The surface this nanobody comes to cover is a patch of helices and adjoining loops, where charged side chains lie among hydrophobic ones. It belongs to a DUF7344 domain-containing protein from Natrialbaceae.

Target sequence: MEHGLTDTDAVFDLLANRRRRRTLTVLRSDDRQLTITDLTRELAVEEAGPLITDVPAETVREIFVSLRHVHVPKLADLELVEYDRNRGLVEPTDRLAGLEPYLSIVSESDPEPRSERDGS

Starting nanobody: EVQLVESGGGLVQPGGSLRLSCAASGFPISSNSMSWVRQAPGKGLEWIGRIRLTGRLDYNPSLKSLVTISRDNSKNTLYLQMNSLRAEDTATYYCATLELDDDLSLRYYWGQGTTVTVSS

Modelled complex:
């Protein structure tokens, strides 16, 4: 199904933001509910580098605010997630699976033409 | 509450192998990024690697060929497999995770550690 191709501008805009791409990647890897706090923690660890003891508190706050007020609501509006704002719960939908090919391409600038990628 | 308890340390000869365990309670290990860190006597903390929420593994490049991180979600336990051990691998080994509470305060959790001594 060519949903992403027929709506290329919308997919491009959605995937243009690094935090939004990483959020989708985290949600897609664990097919269950995550909290905004879970997502914030995962993104903060990734953005701060290898040593988790050096995660800046200001970075955590900025990520949390952006997820809660911008990114997760945008994903929910596009029906890519279900968002329970009161409980801070985010659950991926089947529609999110349709973005997987685009997430794989955009999330890595370096191509990985390994044979394991063959659609076996 | 969040608790991490490391085990499996002990005395091992050079060239040997050892598997360390980190039993977690108070949260599902599959919902957090988990890290291994070590501290040799008189030295600072050295990051070994982590398993992200997504399942992606990141390793300290200098240790990558010697260690393997895994987890068993049914036992809520993180593992560190170490091979080809050398005297310089003598250290106290800790597992660690990051939590973010409702007021966006960061909390860093690790256990008491398990000591590995590599000696003839």
């Amino acid at each position: 199904m060519e949903h992403g191709l027929t709506d290329t501008d919308a997919v491009f805009d959605l995937l243009a933001n690094r935090r939004r791409r990483r959020t989708l990647t985290v949600l897609r890897s664990d097919d269950r509910q995550l909290t905004i706090t879970d997502l914030t923690r995962e993104l903060a660890v990734e953005e701060a580098g290898p040593l988790i003891t050096d995660v800046p508190a200001e970075t955590v706050r900025e990520i949390f605010v952006s997820l809660r007020h911008v990114h997760v609501p945008k994903l929910a509006d596009l029906e890519l997630v279900e968002y329970d704002r009161n409980r801070g719960l985010v659950e991926p939908t089947d529609r999110l699976a349709g973005l997987e090919p685009y997430l794989s391409i955009v999330s890595e600038s370096d191509p990985e033409p390994r044979s394991e990628r063959d659609g076996s | 509450e969040v608790q991490l308890v490391e085990s499996g340390g002990g005395l091992v000869q050079p060239g040997g192998s050892l598997r360390l365990s980190c039993a977690a309670s108070g949260f599902p290990i599959s919902s957090n990024s988990m890290s291994w860190v070590r501290q040799a006597p008189g030295k600072g903390l050295e990051w070994i690697g982590r398993i992200r929420l997504t399942g992606r593994l990141d390793y300290n490049p200098s240790l990558k060929s010697l260690v393997t991180i895994s987890r068993d979600n049914s036992k809520n336990t993180l593992y560190l497999q170490m091979n080809s051990l050398r005297a310089e691998d003598t250290a106290t080994y800790y597992c660690a995770t990051l939590e973010l509470d409702d007021d966006l305060s960061l909390r860093y959790y690790w256990g008491q550690g398990t000591t590995v001594t590599v000696s003839s």

All structures and binding changes here are computed by a model that judges predicted interfaces, and none is measured. Residues are numbered sequentially along each chain, not by an antibody scheme. The starting design has no reliably predicted position on the target.

## Trial 1: A shorter side chain at 100

Q: What does L100V, which trims a carbon from a leucine in the binder's CDR3 loop, do?

A: Predicted binding is essentially unchanged. Neither version can be placed on the target with confidence, so there are no contacts to compare, and Leu100 stays.

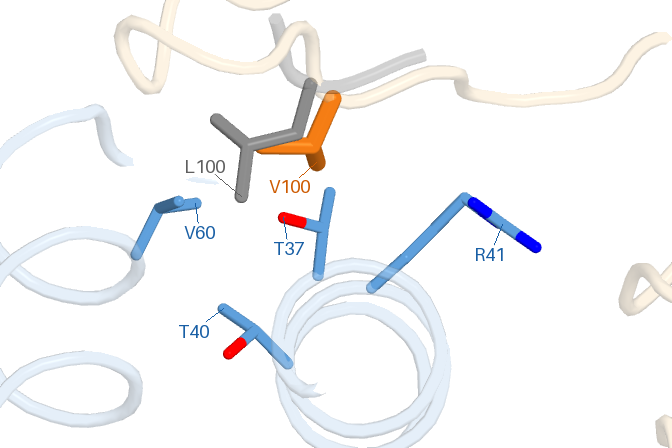
L100V near target Thr37, Thr40, Arg41 and Val60, with the old side chain gray, the new one orange and target residues blue. Throughout, dashed lines are the polar contacts of just the one model drawn; the text counts only contacts that most of the models share.

## Trial 2: Two glycines and a tryptophan

Q: How does the starting design respond to S33G+A96G+L106W+Y108I, spanning CDR1 and CDR3?

A: Predicted binding is reduced. Glycines generally loosen a backbone, and the other substitutions move aromatic bulk from position 108 to 106, but the pose remains too uncertain to show which matters.

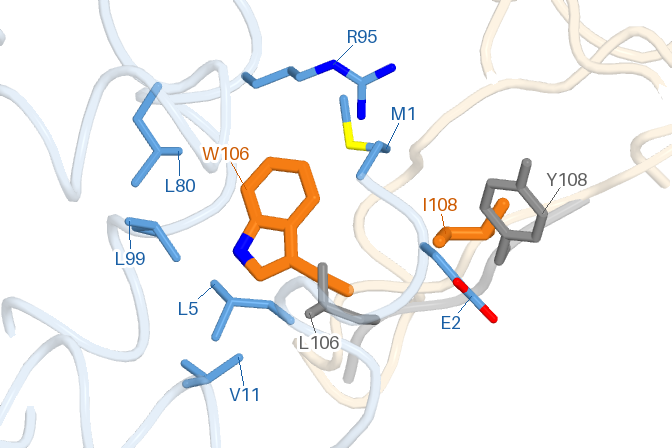
L106W and Y108I, with the old binder laid onto the new pose, near target residues including Leu5, Val11 and Leu80.

## Trial 3: An indole at 98

Q: What happens when L98W puts a large aromatic ring into CDR3?

A: It reduces predicted binding relative to the start. Tryptophan offers more surface to bury, yet no dependable interface emerges to explain the result.

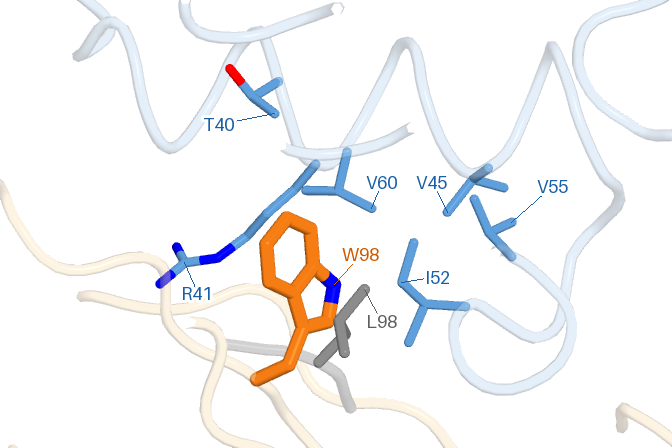
L98W beside target residues including Arg41, Val45 and Ile52.

## Trial 4: Acids in CDR1

Q: S30D+S31E+L53I+L106V adds negative charge to CDR1 and reshapes leucines in CDR2 and CDR3. How does it fare?

A: Compared with the start, predicted binding is reduced. The binder's placement is unresolved, so the loss cannot be traced to either charge or shape.

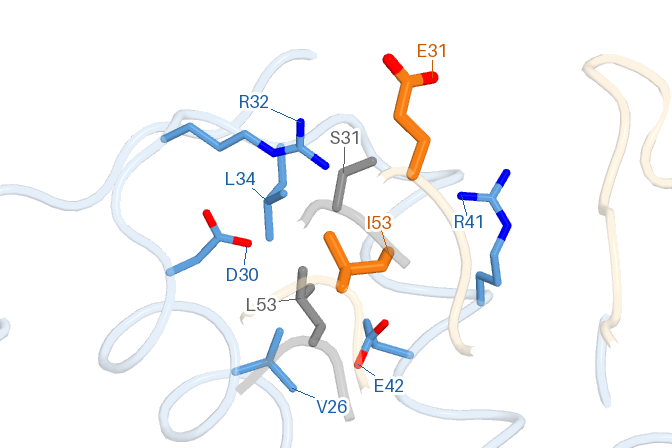
L53I and S31E with target residues including Val26, Arg32, Arg41 and Glu42.

## Trial 5: Isoleucine at 104

Q: Does it matter if L104I moves a branch point closer to the CDR3 backbone?

A: Yes, predicted binding is reduced. No trustworthy contacts say why, and the start remains the best design so far.

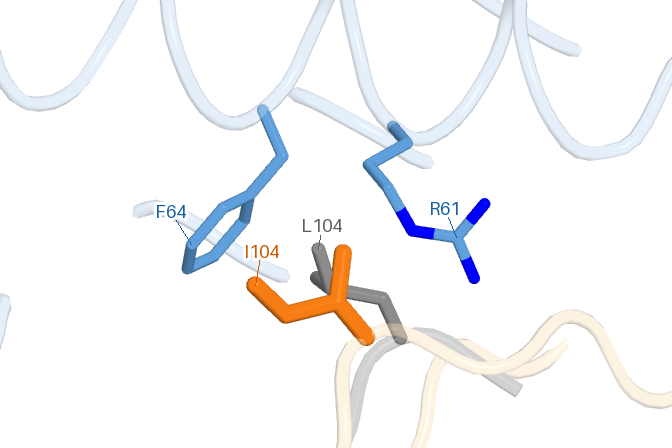
L104I next to target Arg61 and Phe64.

## Trial 6: Methionine at 104

Q: And L104M, which puts an unbranched side chain in the same place?

A: Predicted binding is greatly improved, and this becomes the best design so far. The nanobody now takes a well-defined pose, in which its Met104 lightly brushes target Ala57 and Val60. Flexible methionine may fit beside this helix more easily than branched leucine or isoleucine, though such faint contacts do not explain so large a gain.

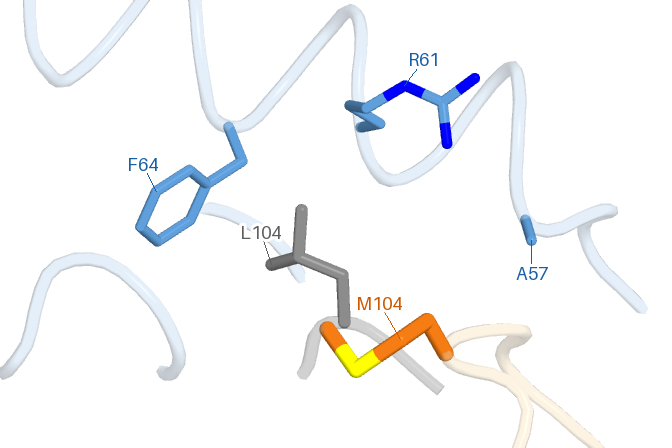
L104M beside target Ala57, Arg61 and Phe64.

## Trial 7: An extra methyl at 31

Q: With Met104 carried forward, what does S31T do in CDR1?

A: It leaves predicted binding about the same, so serine is kept. Both residues form a backbone hydrogen bond to target Arg41, which the added methyl apparently neither helps nor hinders.

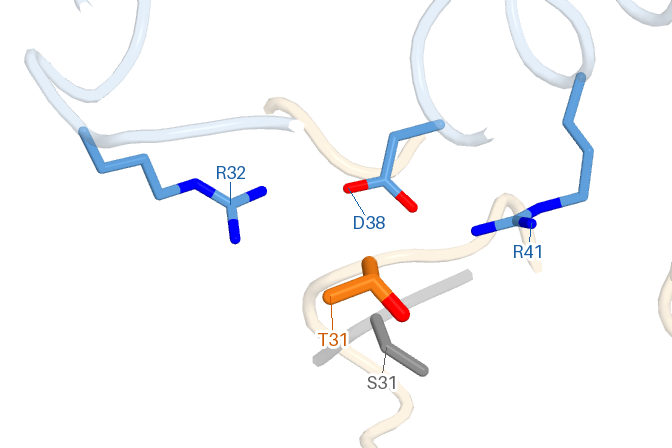
S31T with target Arg32, Asp38 and Arg41.

## Trial 8: Replacing two arginines

Q: What comes of R52L+R56Y+L98P+M104L, which removes two CDR2 charges, adds a CDR3 proline and restores Leu104?

A: Predicted binding is reduced. Binder Arg52 had salt bridges to target Glu42 and Glu46, whereas leucine rests against target Val26. Binder Tyr56 meets target Thr25 and ends a close approach of like charges with target Arg28. Pro98 keeps the contact with target Val45, and Leu104 touches the target only faintly.

Elsewhere, binder Glu99 loses its salt bridge to target Arg41. Lost charge pairs or the missing methionine could be responsible, but the trial cannot separate them.

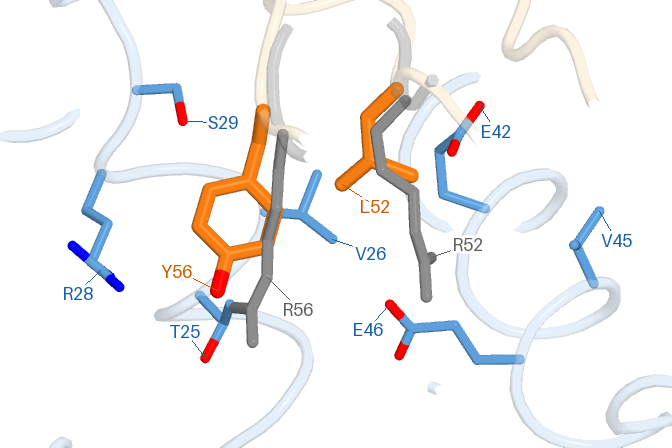
R56Y and R52L among target residues including Thr25, Arg28, Glu42 and Glu46.

## Trial 9: Isoleucine at 100

Q: How much difference does the conservative CDR3 substitution L100I make?

A: Predicted binding is sharply reduced. Binder Leu100 only grazed target Thr37 and Val60, while isoleucine presses against both, plus Thr40 and Arg41. However, the pose shifts, and binder framework residues Val37 and Trp47 lose target Ile52. Closer local packing seems to come at the expense of the wider interface.

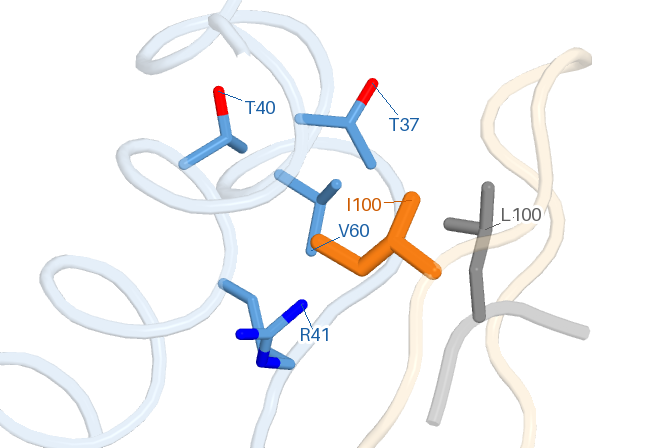
L100I with target Thr37, Thr40, Arg41 and Val60.

## Trial 10: Across all three loops

Q: What is the effect of S30Q+R52Y+L53I+R107G?

A: The combination reduces predicted binding. Binder Tyr52 lies against target Val45 and Glu46 but cannot form arginine's salt bridges. Backbone hydrogen bonds from binder positions 30 and 53 to target Arg32 disappear, and Gly107 gives up the contact with target Asp54. The pose moves too, again parting Val37 and Trp47 from target Ile52. New hydrogen bonds to the backbone of target Pro50 apparently do not compensate.

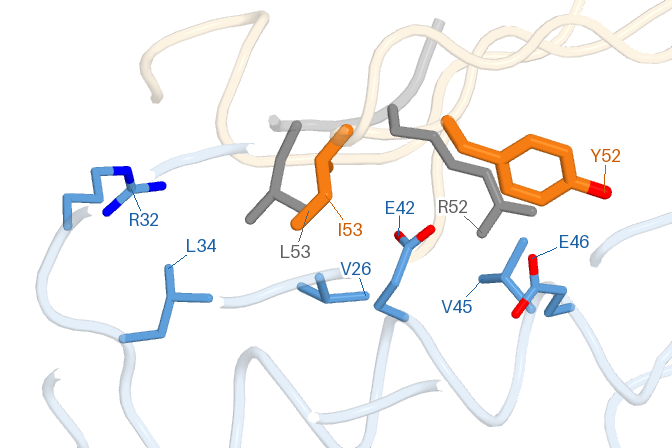
R52Y and L53I near target residues including Val26, Glu42, Val45 and Glu46.

## Trial 11: Redistributing bulk

Q: S31T+S33I+L106G+Y108F enlarges two CDR1 side chains and shrinks two in CDR3. What follows?

A: Predicted binding is greatly reduced, and the pose is no longer reliable. Binder Ser33 had hydrogen-bonded to target Glu42, which an isoleucine side chain cannot do. Binder Leu106 had nestled among target Arg41, Val55 and Val60, a space glycine cannot fill. Either is a plausible cause. S31T was neutral alone, and Phe108 retains the ring that lay against target Ile52 and Thr53.

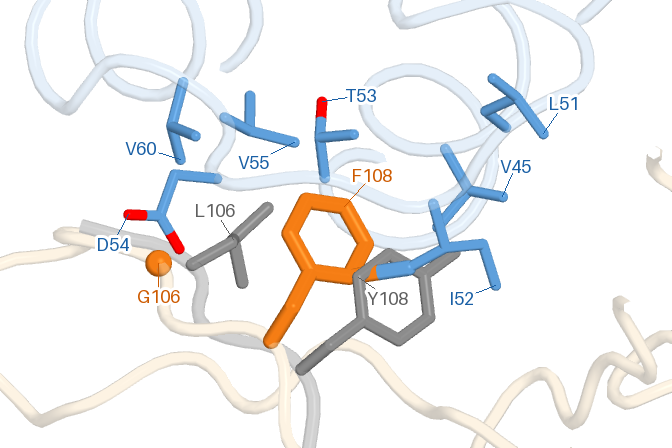
Y108F and L106G with target residues including Ile52, Thr53, Val55 and Val60.

## Trial 12: A stretch of CDR2

Q: What about R52K+L53W+T54N+Y108V, changing three CDR2 neighbours and a CDR3 tyrosine?

A: There is a large reduction in predicted binding. Binder Lys52 keeps the salt bridge to target Glu46 but not Glu42. Trp53 spreads over target Val26 and Leu34 while losing the backbone hydrogen bond to Arg32, and Asn54 loses threonine's hydrogen bond to target Ser29. Val108 keeps tyrosine's contacts, although binder Val37 leaves target Ile52. The thinner polar network around CDR2 may account for part of the loss.

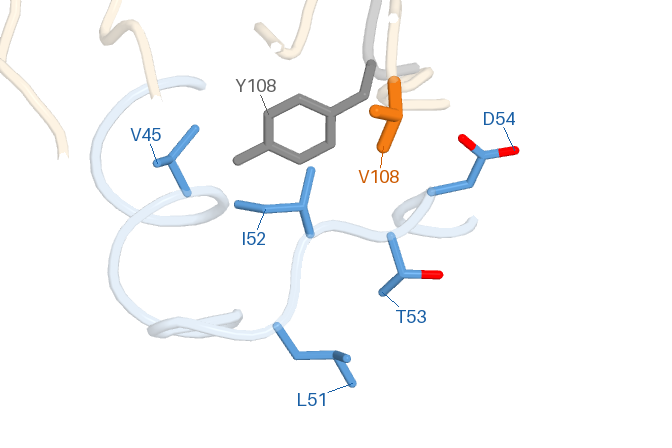
Y108V beside target residues including Ile52, Thr53 and Asp54.

## Trial 13: Polar and charged positions

Q: How does S33T+R56S+D103G+R107K, which alters each CDR, compare with the best design so far?

A: Predicted binding is strongly reduced. Binder Thr33 preserves serine's contacts with target Glu42 and Val45, Ser56 removes the like-charge pairing with target Arg28, and position 103 stays peripheral. Lys107, however, loses target Asp54, and in a shifted pose binder Val37 and Trp47 come away from target Ile52. That rearrangement may matter more than any single local change.

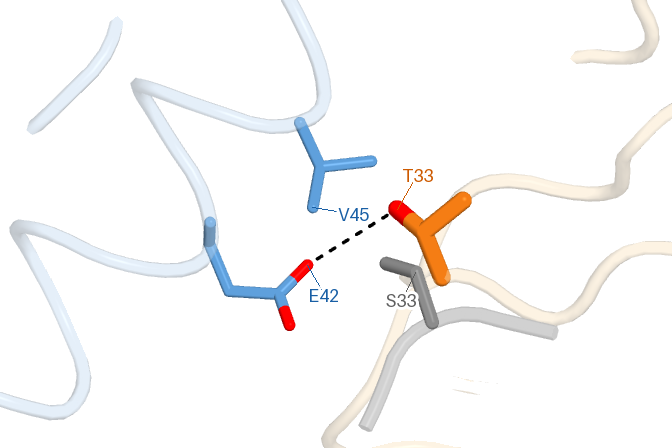
S33T with target Glu42 and Val45.

## Trial 14: Leucine at 52 and a reshaped CDR3

Q: What happens with R52L in CDR2 and L98P+L100I+S105T in CDR3, made together?

A: Predicted binding is improved, and all four substitutions enter the best design so far. Binder Pro98 adds target Arg41 to the existing Val45 contact, and Ile100 sits firmly against target Thr40, Arg41 and Val60. Binder Asn32 also closes in on that arginine. Meanwhile, Leu52 gives up both salt bridges, and Thr105 only skims the target where serine rested on Pro56 and Ala57.

Packing around the hydrocarbon stem of target Arg41 may outweigh those losses, though no single substitution can take the credit. Context evidently matters: L100I alone reduced predicted binding, as did R52L and L98P when accompanied by R56Y and M104L.

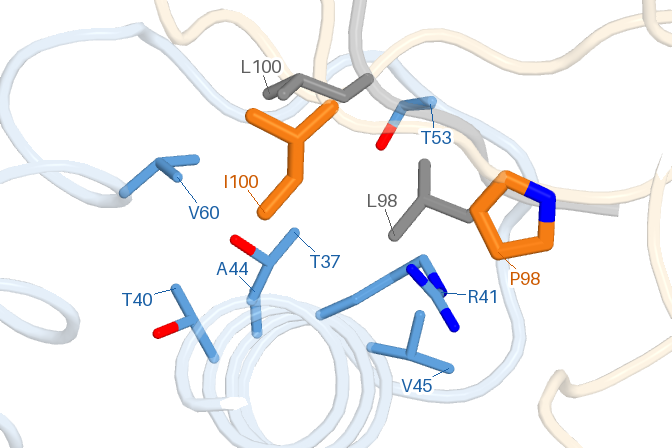
L98P and L100I among target residues including Thr40, Arg41, Val45 and Val60.

## Trial 15: Three rings and an acid

Q: On this new background, what does R50W+A96F+T105F+L106D do to CDR2 and CDR3?

A: Predicted binding is heavily reduced, and the binder can no longer be placed with confidence. Its Arg50 had donated hydrogen bonds to the backbone of target Val45 and Gly49, and its Leu106 had leaned on target Arg41 and Val55. Aspartate probably suits that packing role poorly, and phenylalanines at the lightly contacting positions 96 and 105 may crowd the interface.

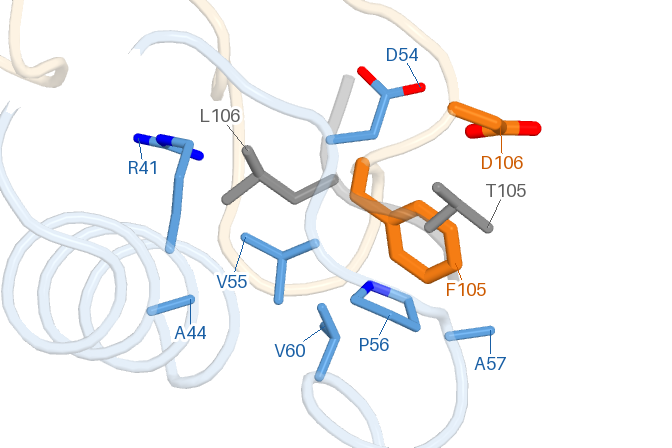
L106D and T105F, with the variant laid onto the earlier design's pose, near target residues including Arg41, Asp54 and Val55.

## Trial 16: Methionine at 53

Q: Does the longer reach of L53M in CDR2 change anything?

A: Predicted binding is effectively unchanged, so Leu53 stays. Methionine keeps leucine's packing and backbone hydrogen bond with target Glu42 and also reaches target Leu34, without evident benefit.

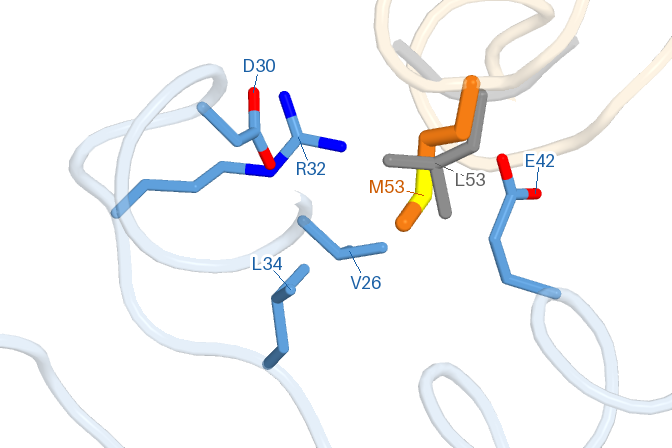
L53M near target residues including Val26, Leu34 and Glu42.

## The resulting design

The best design overall comes from trial 14. It carries R52L+L98P+L100I+L104M+S105T, has a confidently modelled interface, and shows greatly improved predicted binding over the start.

Final nanobody: EVQLVESGGGLVQPGGSLRLSCAASGFPISSNSMSWVRQAPGKGLEWIGRILLTGRLDYNPSLKSLVTISRDNSKNTLYLQMNSLRAEDTATYYCATPEIDDDMTLRYYWGQGTTVTVSS

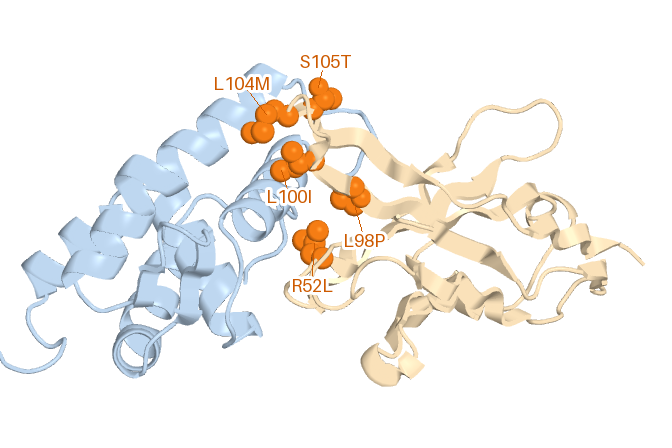
The final complex, with the target pale blue, the binder pale orange and side chains that differ from the start as orange spheres.

## What this target wants

The predictions favor hydrophobic CDR3 side chains around target Arg41 and Val60. Binder Pro98, Ile100 and Leu106 pack against the arginine while Glu99 pairs with its charge, though Pro98 and Ile100 are supported only as part of a combination. Methionine is the preferred residue of those tried at 104, and the only substitution to help alone. In the final model it contacts target Ala57, Val60, Arg61 and Phe64.

The target's loop offers a second anchor. Its Ile52 is enclosed by binder Ser35, Val37, Trp47, Tyr108 and Trp110, its Val55 pairs backbone to backbone with Leu106, and its Asp54 forms a salt bridge with Arg107. Small polar residues at binder positions 30 to 32, along with Arg50, supply hydrogen bonds. Salt bridges from position 52 can be spared in a suitable context.

The predictions disfavor changes that draw the framework away from target Ile52, even when local packing increases. They also disfavor the combinations that replaced Leu106 with glycine or aspartate while adding bulk at Ser33 or Arg50.